# Designing a minibinder against a putative restriction endonuclease domain

The target is a putative restriction endonuclease domain-containing protein from Actinomycetes, possibly a single domain of it.

Target sequence: MSPQRYFHFVTIDLLVTGLRSSVPPDLRVAREMTVVLDSRNGPEPDICVIKAAAKKGLRQTYFEGKDVVLAVEVISPESEARDRLTKTHKYAAAGIRYYWVVEMAEPDDYPVVEVFELSEKSGTYRSTGIHRDRLKVDKPYPIDIDLTAIDNL

Starting binder sequence: GIELFSSDAQRRRVVAEVLDFNRTEIEDPEARALMEQYADAMARRENDRAVELHRRLLARFKDDGLAEYYLYLRAIAYRVRGLYRAVLRGL

Computed backbone of the complex, before any changes:
């Protein structure tokens, strides 16, 4: 695994905090957990939101794709472009309804979030918006995150 | 003039990467042809043409619901500072 930038870690912290601030009791926020698709092999999203019932205990090492409602990837410029294609395909195939791709934006280095929703008709993701400065969405639940707050971390 | 790549080595690596992606992942003949033109523009240092083709491909893949390919090309631009500034900062 290549070293990650400080941006990667503080952005995960910001987003996890923001997601947890409004997460309803039937959902939970986790980070860096394996999501098993149809086999024991699966991607490891930087952050995921799961059904609370899928949480079985602290010894748990994975979640099943059917229990994940949101996958979030915080992307570095150095990452392999094929990995983004591969993960995007895997999350769609698993039926994960919501997918966020997070990049570092110039000039302020704030995170920019593109939000995707899985189309049941096509089985592929469609972008529903690109969010700068503030990420305010209603799905998978009401979420409102000040992306500029990364300055305080 | 816009400078897309920090070195010839970076340019060649990206061109080779895009051509390999086109060969192995793209099946639609129109999309393959556009990807070939895009790689050719980068290889020939036709930077304005390369930027226009990158934008066209992003729009096409997004409109066609091919998020996997759209995100691949976004990742290429995100890695290459000149492409990021020319292609992505306006999105």
């Amino acid at each position: 695994m290549s070293p990650q930038r400080y941006f990667h870690f503080v952005t995960i912290d910001l987003l996890v905090t923001g997601l947890r601030s409004s997460v309803p009791p039937d959902l939970r926020v986790a980070r860096e957990m394996t999501v098993v698709l149809d086999s024991r092999n699966g991607p490891e999203p930087d952050i995921c939101v799961i059904k609370a019932a899928a949480k079985k205990g602290l010894r748990q090492t994975y979640f099943e794709g059917k229990d994940v409602v949101l996958a979030v990837e915080v992307i570095s410029p150095e990452s392999e472009a094929r990995d983004r294609l591969t993960k995007t395909h895997k999350y769609a195939a698993a039926g994960i309804r919501y997918y966020w791709v997070v990049e570092m934006a110039e000039p302020d280095d704030y995170p920019v979030v593109e939000v995707f929703e899985l189309s049941e008709k096509s089985g592929t993701y469609r972008s529903t918006g690109i969010h700068r400065d503030r990420l305010k969405v209603d799905k998978p639940y009401p979420i409102d995150i000040d992306l500029t707050a990364i300055d305080n971390l | 003039g816009i400078e897309l790549f920090s070195s010839d080595a970076q340019r060649r690596r990206v061109v080779a990467e895009v051509l390999d992606f086109n060969r192995t992942e793209i099946e639609d003949p129109e999309a393959r042809a556009l990807m070939e033109q895009y790689a050719d523009a980068m290889a020939r240092r036709e930077n304005d043409r390369a930027v226009e083709l990158h934008r066209r491909l992003l729009a096409r893949f997004k409109d066609d619901g091919l998020a996997e390919y759209y995100l691949y090309l976004r990742a290429i631009a995100y890695r290459v500072r000149g492409l990021y500034r020319a292609v992505l900062r306006g999105l």

All structures and outcomes here are computed predictions, and none has been tested by experiment.

## Helix 4 and its flanks

Q: Round 1 makes two substitutions in the starting binder, D64E in helix 3 and L71I in helix 4. How does the design fare?

A: The modelled interaction gets weaker. Binder L71 rests against target T88, V101 and F116, whereas isoleucine trades V101 for R84 and Y99. Elsewhere, binder K62 loses its salt bridge to target E114, and binder Y78 its hydrogen bond to the backbone of target I75. Binder position 64 only grazes target R126 with either side chain.

Isoleucine branches closer to the backbone than leucine and may fit this largely hydrophobic patch less well, though this round alone cannot separate the substitutions. The starting design remains the incumbent, the best so far and the basis for the next round.

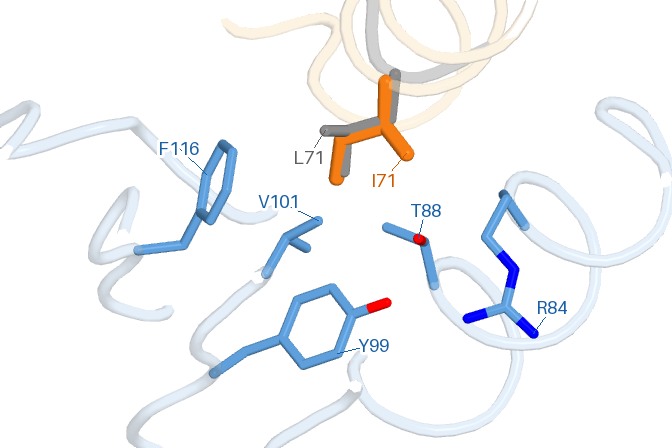
Binder L71I among target R84, T88, Y99, V101 and F116, with the old side chain in gray, the new one in orange and target residues in blue. Throughout, dashed lines are the polar contacts of just the one model drawn; some don't hold up in repeat predictions, and the text doesn't count them.

Q: What happens in round 2, when binder helix 4 receives both E68N and A75L?

A: The pair is predicted to diminish binding sharply. Binder E68 lies against target L85, T88 and H89, which the shorter asparagine hardly reaches. Leucine at binder position 75 meets target A81 and R84 just as alanine does, so its bulk finds no new partner.

Salt bridges from binder E25 to target R82 and from binder K62 to target E114 also disappear, although binder L91 gains contact with target I130. Lost reach at 68, crowding at 75 or both could be responsible. Neither substitution is kept.

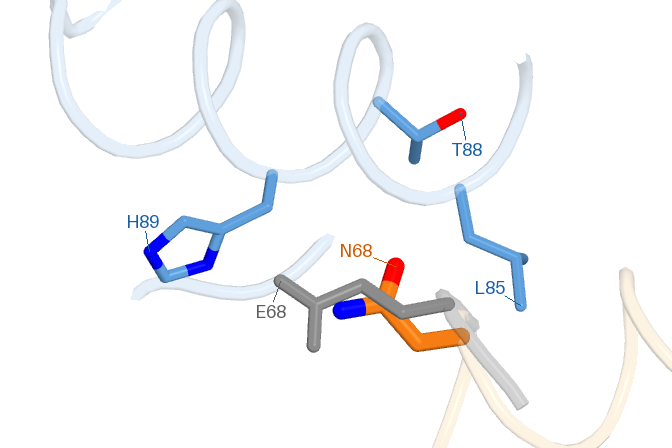
Binder E68N beside target L85, T88 and H89.

Q: Round 3 tries Y72K alone, in the middle of binder helix 4. What does lysine do here?

A: The variant is predicted to bind far more weakly, and the incumbent stays. The ring of binder Y72 sits against A81 and R82 on a target helix. The lysine variant cannot be placed reliably, so its contacts are unknown. A plausible reading is that it gives up a broad packing surface while bringing positive charge close to target R82.

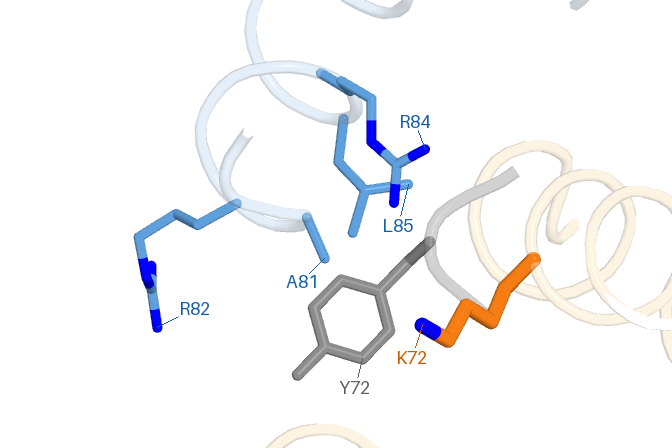
Binder Y72K with target A81, R82, R84 and L85.

Q: In round 4, binder D64E returns by itself. What is its effect?

A: Predicted binding is essentially unchanged, and the substitution is not adopted. Aspartate and glutamate carry the same charge, and both merely brush target R126. This helps interpret round 1: if D64E is neutral alone, L71I is the likely source of that loss.

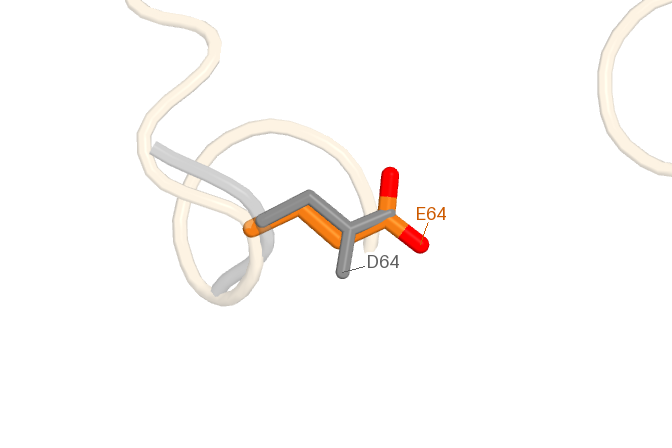
Binder D64E, with no target residue near enough to be drawn.

Q: Round 5 moves to binder helix 5 with R81F. How does an aromatic ring compare with arginine?

A: The exchange is computed to be strongly unfavorable. Binder R81 forms a salt bridge with E106 in a target loop. Phenylalanine still touches that glutamate but cannot complement its charge, which probably explains much of the loss. Binder Y78 also loses its hydrogen bond to target I75, and a new contact between binder E25 and target L85 does not compensate. The incumbent keeps R81.

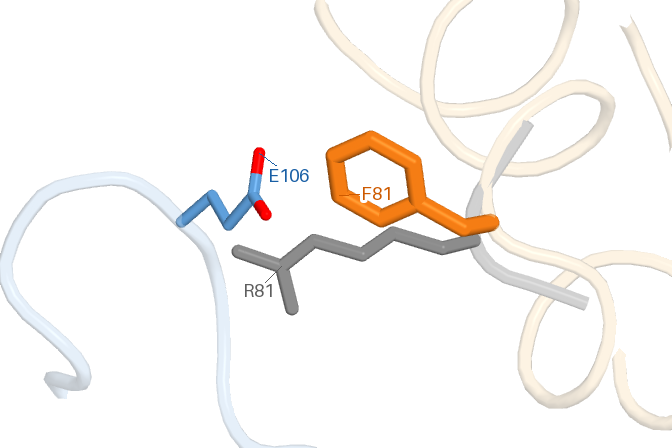
Binder R81F next to target E106.

## The centre of the interface, around target F116 and T88

Q: What comes of L71F in binder helix 4, the substitution in round 6?

A: The modelled interaction gets much weaker, so leucine stays. Binder L71 fits against target T88, V101 and F116, but no dependable arrangement emerges with phenylalanine. Both side chains are hydrophobic, so the larger, rigid ring may simply not fit. Together with the isoleucine variant, this suggests that the site is selective about shape.

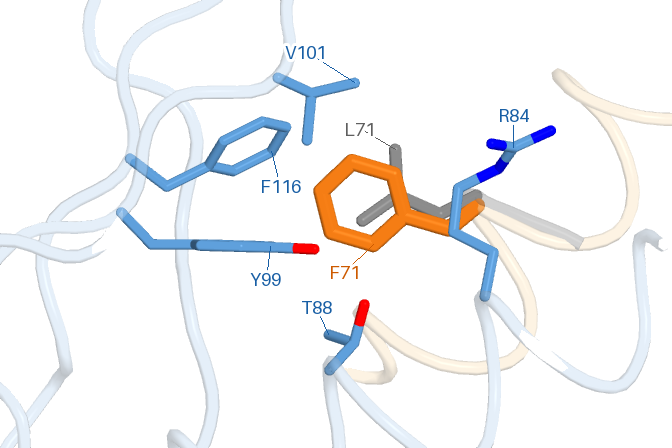
Binder L71F amid target R84, T88, Y99, V101 and F116.

Q: Round 7 changes the neighbouring binder residue with Y70R. What is the result?

A: Y70R is predicted to diminish binding greatly and is set aside. Binder Y70 hydrogen bonds to target E114 and lays its ring against E114 and F116. Arginine could in principle pair with the glutamate, but the prediction leaves its position uncertain. An opposite charge apparently cannot replace a ring bearing a well-placed hydroxyl.

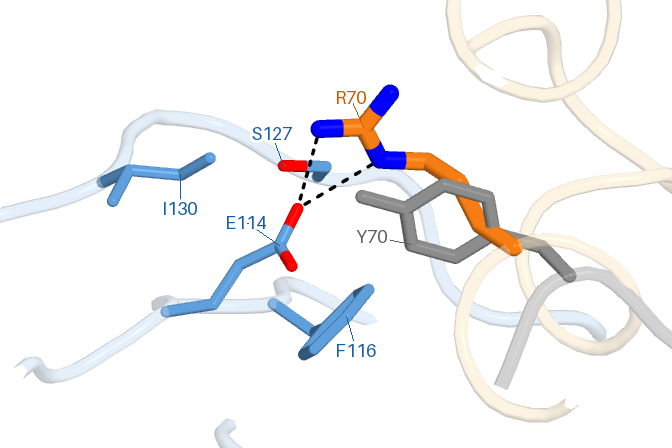
Binder Y70R with target E114, F116, S127 and I130.

Q: Round 8 combines K62S in binder helix 3 with E68F in helix 4. How does the pair perform?

A: This design is predicted to bind much more weakly than the incumbent, which stands. Serine loses the salt bridge from binder K62 to target E114 and finds no lasting partner. Phenylalanine at 68 retains target L85 and H89 but lets go of T88.

Nearby, binder A67 leaves target F116 and binder Y69 leaves target L85, while binder D64 gains hydrogen bonds to target S119 and S122. The pattern suggests that the start of helix 4 sits differently, though neither substitution can be blamed alone.

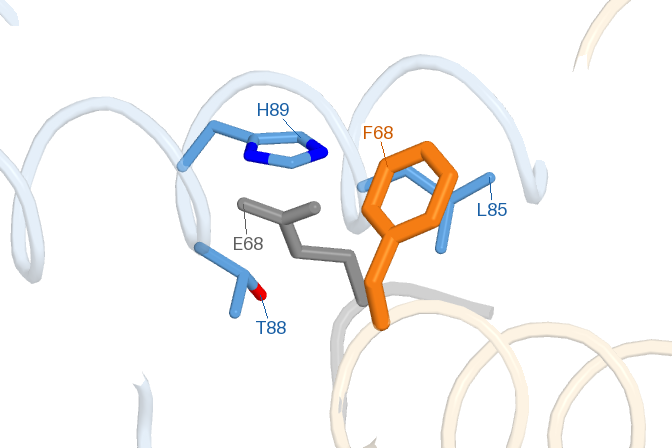
Binder E68F beside target L85, T88 and H89.

Q: In round 9, A67I and Y78R alter opposite ends of binder helix 4. What follows?

A: The combination is computed to be highly unfavorable and is dropped. Binder A67 tucks against target F116 and Y125. Binder Y78 spreads over target I75, S76, P77, E103 and M104, with hydrogen bonds to the backbones of I75 and M104. The variant has no trustworthy bound geometry to compare with this. Isoleucine may crowd the first site, arginine may fit the second poorly, or both.

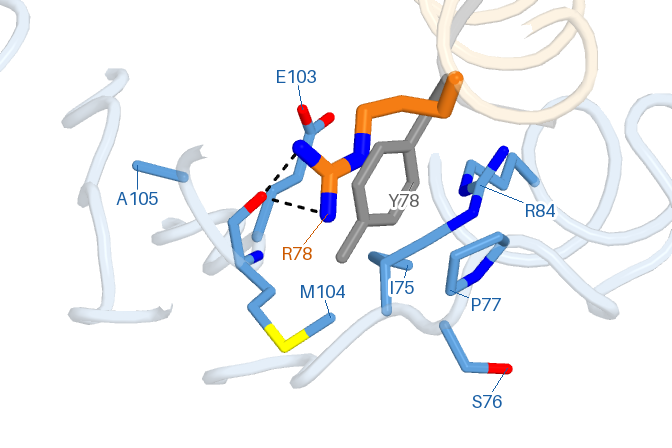
Binder Y78R among target I75, S76, P77, R84, E103, M104 and A105.

Q: Round 10 pairs binder K62E with L71W. How does the interaction respond?

A: In the model it gets far weaker, and the incumbent is unchanged. Neither new side chain can be located with confidence. K62E puts a negative charge where lysine pairs with target E114, and L71W puts the largest side chain where leucine meets target T88, V101 and F116. Either repulsion or crowding could suffice, and crowding would agree with round 6.

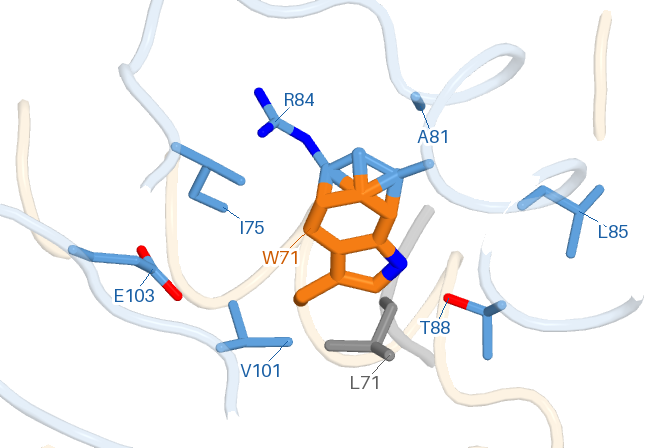
Binder L71W with target I75, A81, R84, L85, T88, V101 and E103.

Q: Round 11 pairs F21L in binder helix 1 with A67G at the start of helix 4. What do smaller side chains do?

A: Together they are predicted to boost binding, and this design becomes the incumbent. Binder F21 contacts target L85, whereas leucine here leans on target R82. Glycine gives up alanine's packing against target F116 and Y125 but forms a backbone-to-backbone hydrogen bond with Y125. Removing the methyl group may let the binder approach that target strand more closely.

Binder L71 gains contact with target Y99, and binder K62 trades its salt bridge with target E114 for contact with S127. Binder E68 loses target L85, and binder Y78 its hydrogen bond to target I75. Since neither substitution is tested alone, the credit belongs to the pair.

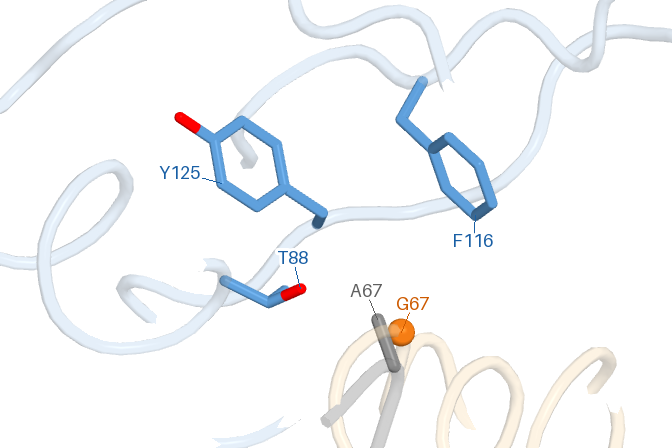
Binder A67G near target T88, F116 and Y125.

## Where helices 4 and 5 meet the target loops

Q: With L21 and G67 in place, round 12 adds R79M in binder helix 4 and Y84F in helix 5. What is the outcome?

A: The variant is predicted to bind far more weakly and is not kept. In the incumbent, binder R79 rests on target P77 and forms a salt bridge with target E80, while methionine only skims that loop. Phenylalanine at binder position 84 still lies against target E106 but lacks the hydroxyl that bonds to its backbone. Binder L71 also loses contact with target R84. Each substitution removes a polar interaction, so either may contribute.

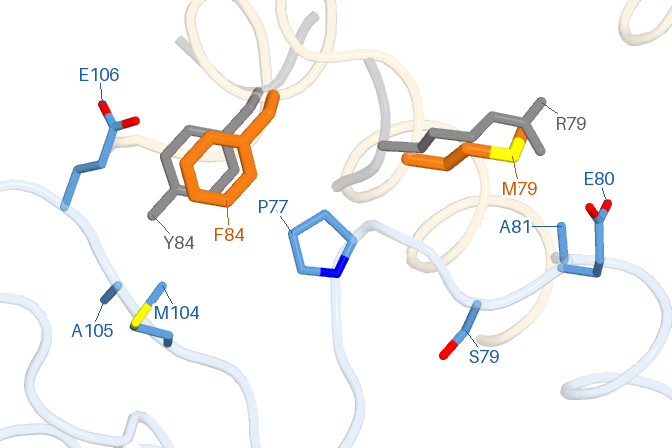
Binder Y84F and R79M with target P77, S79, E80, A81, M104, A105 and E106.

Q: How do binder R79K and, in helix 5, L88Y fare in round 13?

A: They are computed to be very unfavorable, leaving the incumbent in place. Lysine preserves the salt bridge to target E80 but not arginine's contact with target P77. Binder L88 is only marginally in touch with target R132, and tyrosine makes no consistent contact.

Farther away, the backbone hydrogen bonds from binder G67 to target Y125 and from binder D63 to target R126 vanish, while binder D64 gains bonds to target S119 and S122. The binder may be shifting along the target strand, but the local contacts do not explain why.

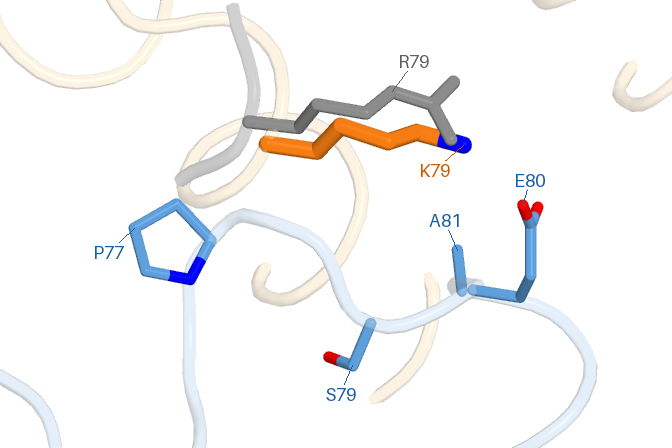
Binder R79K beside target P77, S79, E80 and A81.

## The start of helix 4 and the neighbouring polar contacts

Q: Round 14 places L66S in the binder loop leading into helix 4. What difference does a small polar residue make?

A: The modelled interaction stays about as strong, and the incumbent retains leucine. Binder L66 has only glancing contact with target T124 and Y125, and serine only with Y125. A hydrogen bond from binder E68 to target H89 and a contact from binder I76 to target A81 drop out at no evident cost. The side chain at 66 seems to contribute little.

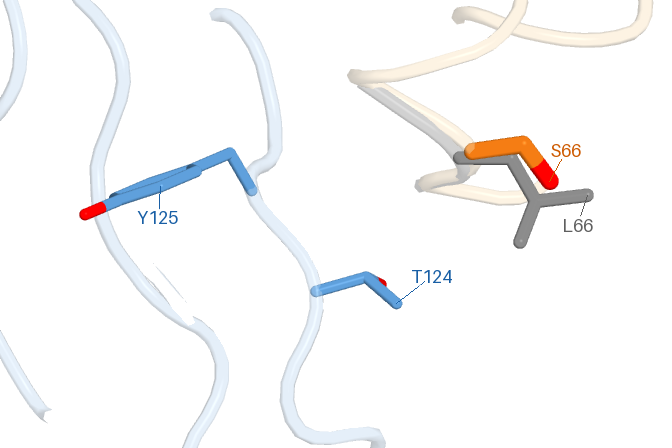
Binder L66S near target T124 and Y125.

Q: Round 15 turns an acid into an amide with binder E68Q. What happens?

A: The design is predicted to bind more tightly and takes over as incumbent. Binder E68 contacts target T88 and hydrogen bonds to target H89. Glutamine gives up that bond but settles against target L85, T88 and T124. Salt bridges also appear from binder K62 to target E114 and from binder R89 to target E106, while binder I76 leaves target A81.

Glutamine keeps glutamate's length without its charge, and so may be easier to bury beside a leucine and threonines. The asparagine and phenylalanine variants are consistent with a need for that reach and flexibility, although each carries another substitution.

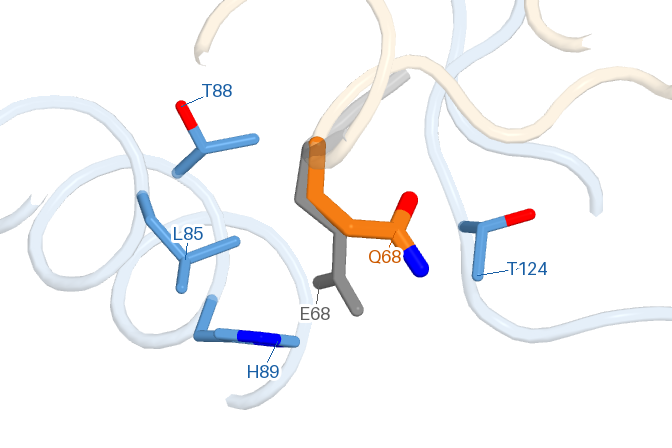
Binder E68Q with target L85, T88, H89 and T124.

Q: Round 16 makes the substitution Y70F in binder helix 4. How does it compare with the new incumbent?

A: The modelled interaction gets much weaker, and tyrosine stays. Binder Y70 contacts target E114 and F116, while the phenylalanine variant has no reliable placement. The only chemical difference is the hydroxyl that bonds to E114. Read alongside Y70R, this suggests that the position needs the ring and its hydrogen bond donor together.

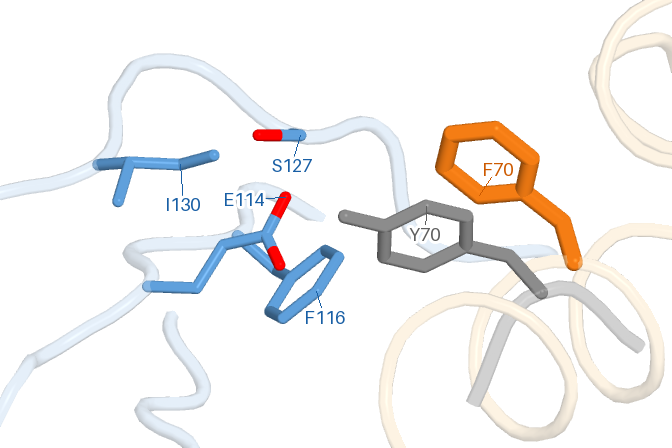
Binder Y70F with target E114, F116, S127 and I130.

Q: Round 17 replaces two binder aspartates, with D20L in helix 1 and D63K in helix 3. What is the effect?

A: The pair is predicted to diminish binding severely and is not carried forward. Leucine cannot maintain the salt bridge from binder D20 to target R82, and binder T24 loses its hydrogen bond to the same arginine. At binder position 63, a backbone hydrogen bond to target R126 gives way to faint contact. The salt bridge from binder R13 to target E80 goes too. Both substitutions remove negative charge near a target arginine, a plausible cost that cannot be divided between them.

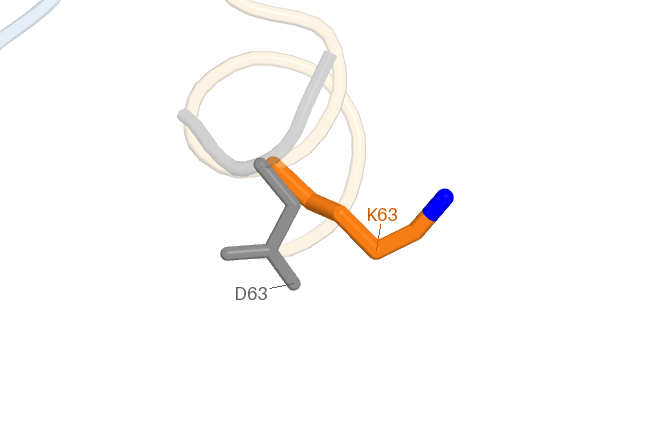
Binder D63K, with no target residue close enough to appear.

## What this target wants from a binder

The best design overall comes from round 15. It carries F21L, A67G and E68Q, has a confidently modelled interface, and is predicted to bind more tightly than the starting binder.

Final binder sequence: GIELFSSDAQRRRVVAEVLDLNRTEIEDPEARALMEQYADAMARRENDRAVELHRRLLARFKDDGLGQYYLYLRAIAYRVRGLYRAVLRGL

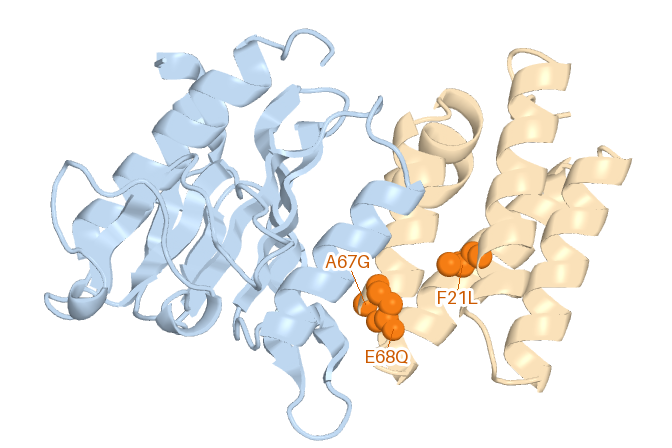
The whole final complex, with the target in pale blue, the binder in pale orange and the side chains that differ from the start as orange spheres.

The predictions favor an interface carried by binder helix 4. They prefer tyrosine at 70 for target E114 and F116, leucine at 71 for the patch around target V101, and tyrosine over lysine at 72 beside target R82. Binder Y78 makes broad contact around target P77 and M104, although its contribution is never isolated. At the start of the helix, they favor neutral glutamine at 68 and, in combination with leucine at 21, a glycine at 67 that bonds to the backbone of target Y125.

Around this core, the favored designs keep polar partners: binder D20, T24 and E25 for target R82, binder R79 for the target loop at P77 and E80, and binder R81 and Y84 for target E106. Of these, only R81 is tested alone. Binder positions 64 and 66 tolerate the replacements tried.

The predictions argue against enlarging or reshaping binder L71, replacing the tyrosines at 70 and 72, and exchanging salt-bridging residues for hydrophobic ones. Even a conservative substitution can be costly in the model when it removes a group that the target uses, such as the hydroxyl of binder Y70.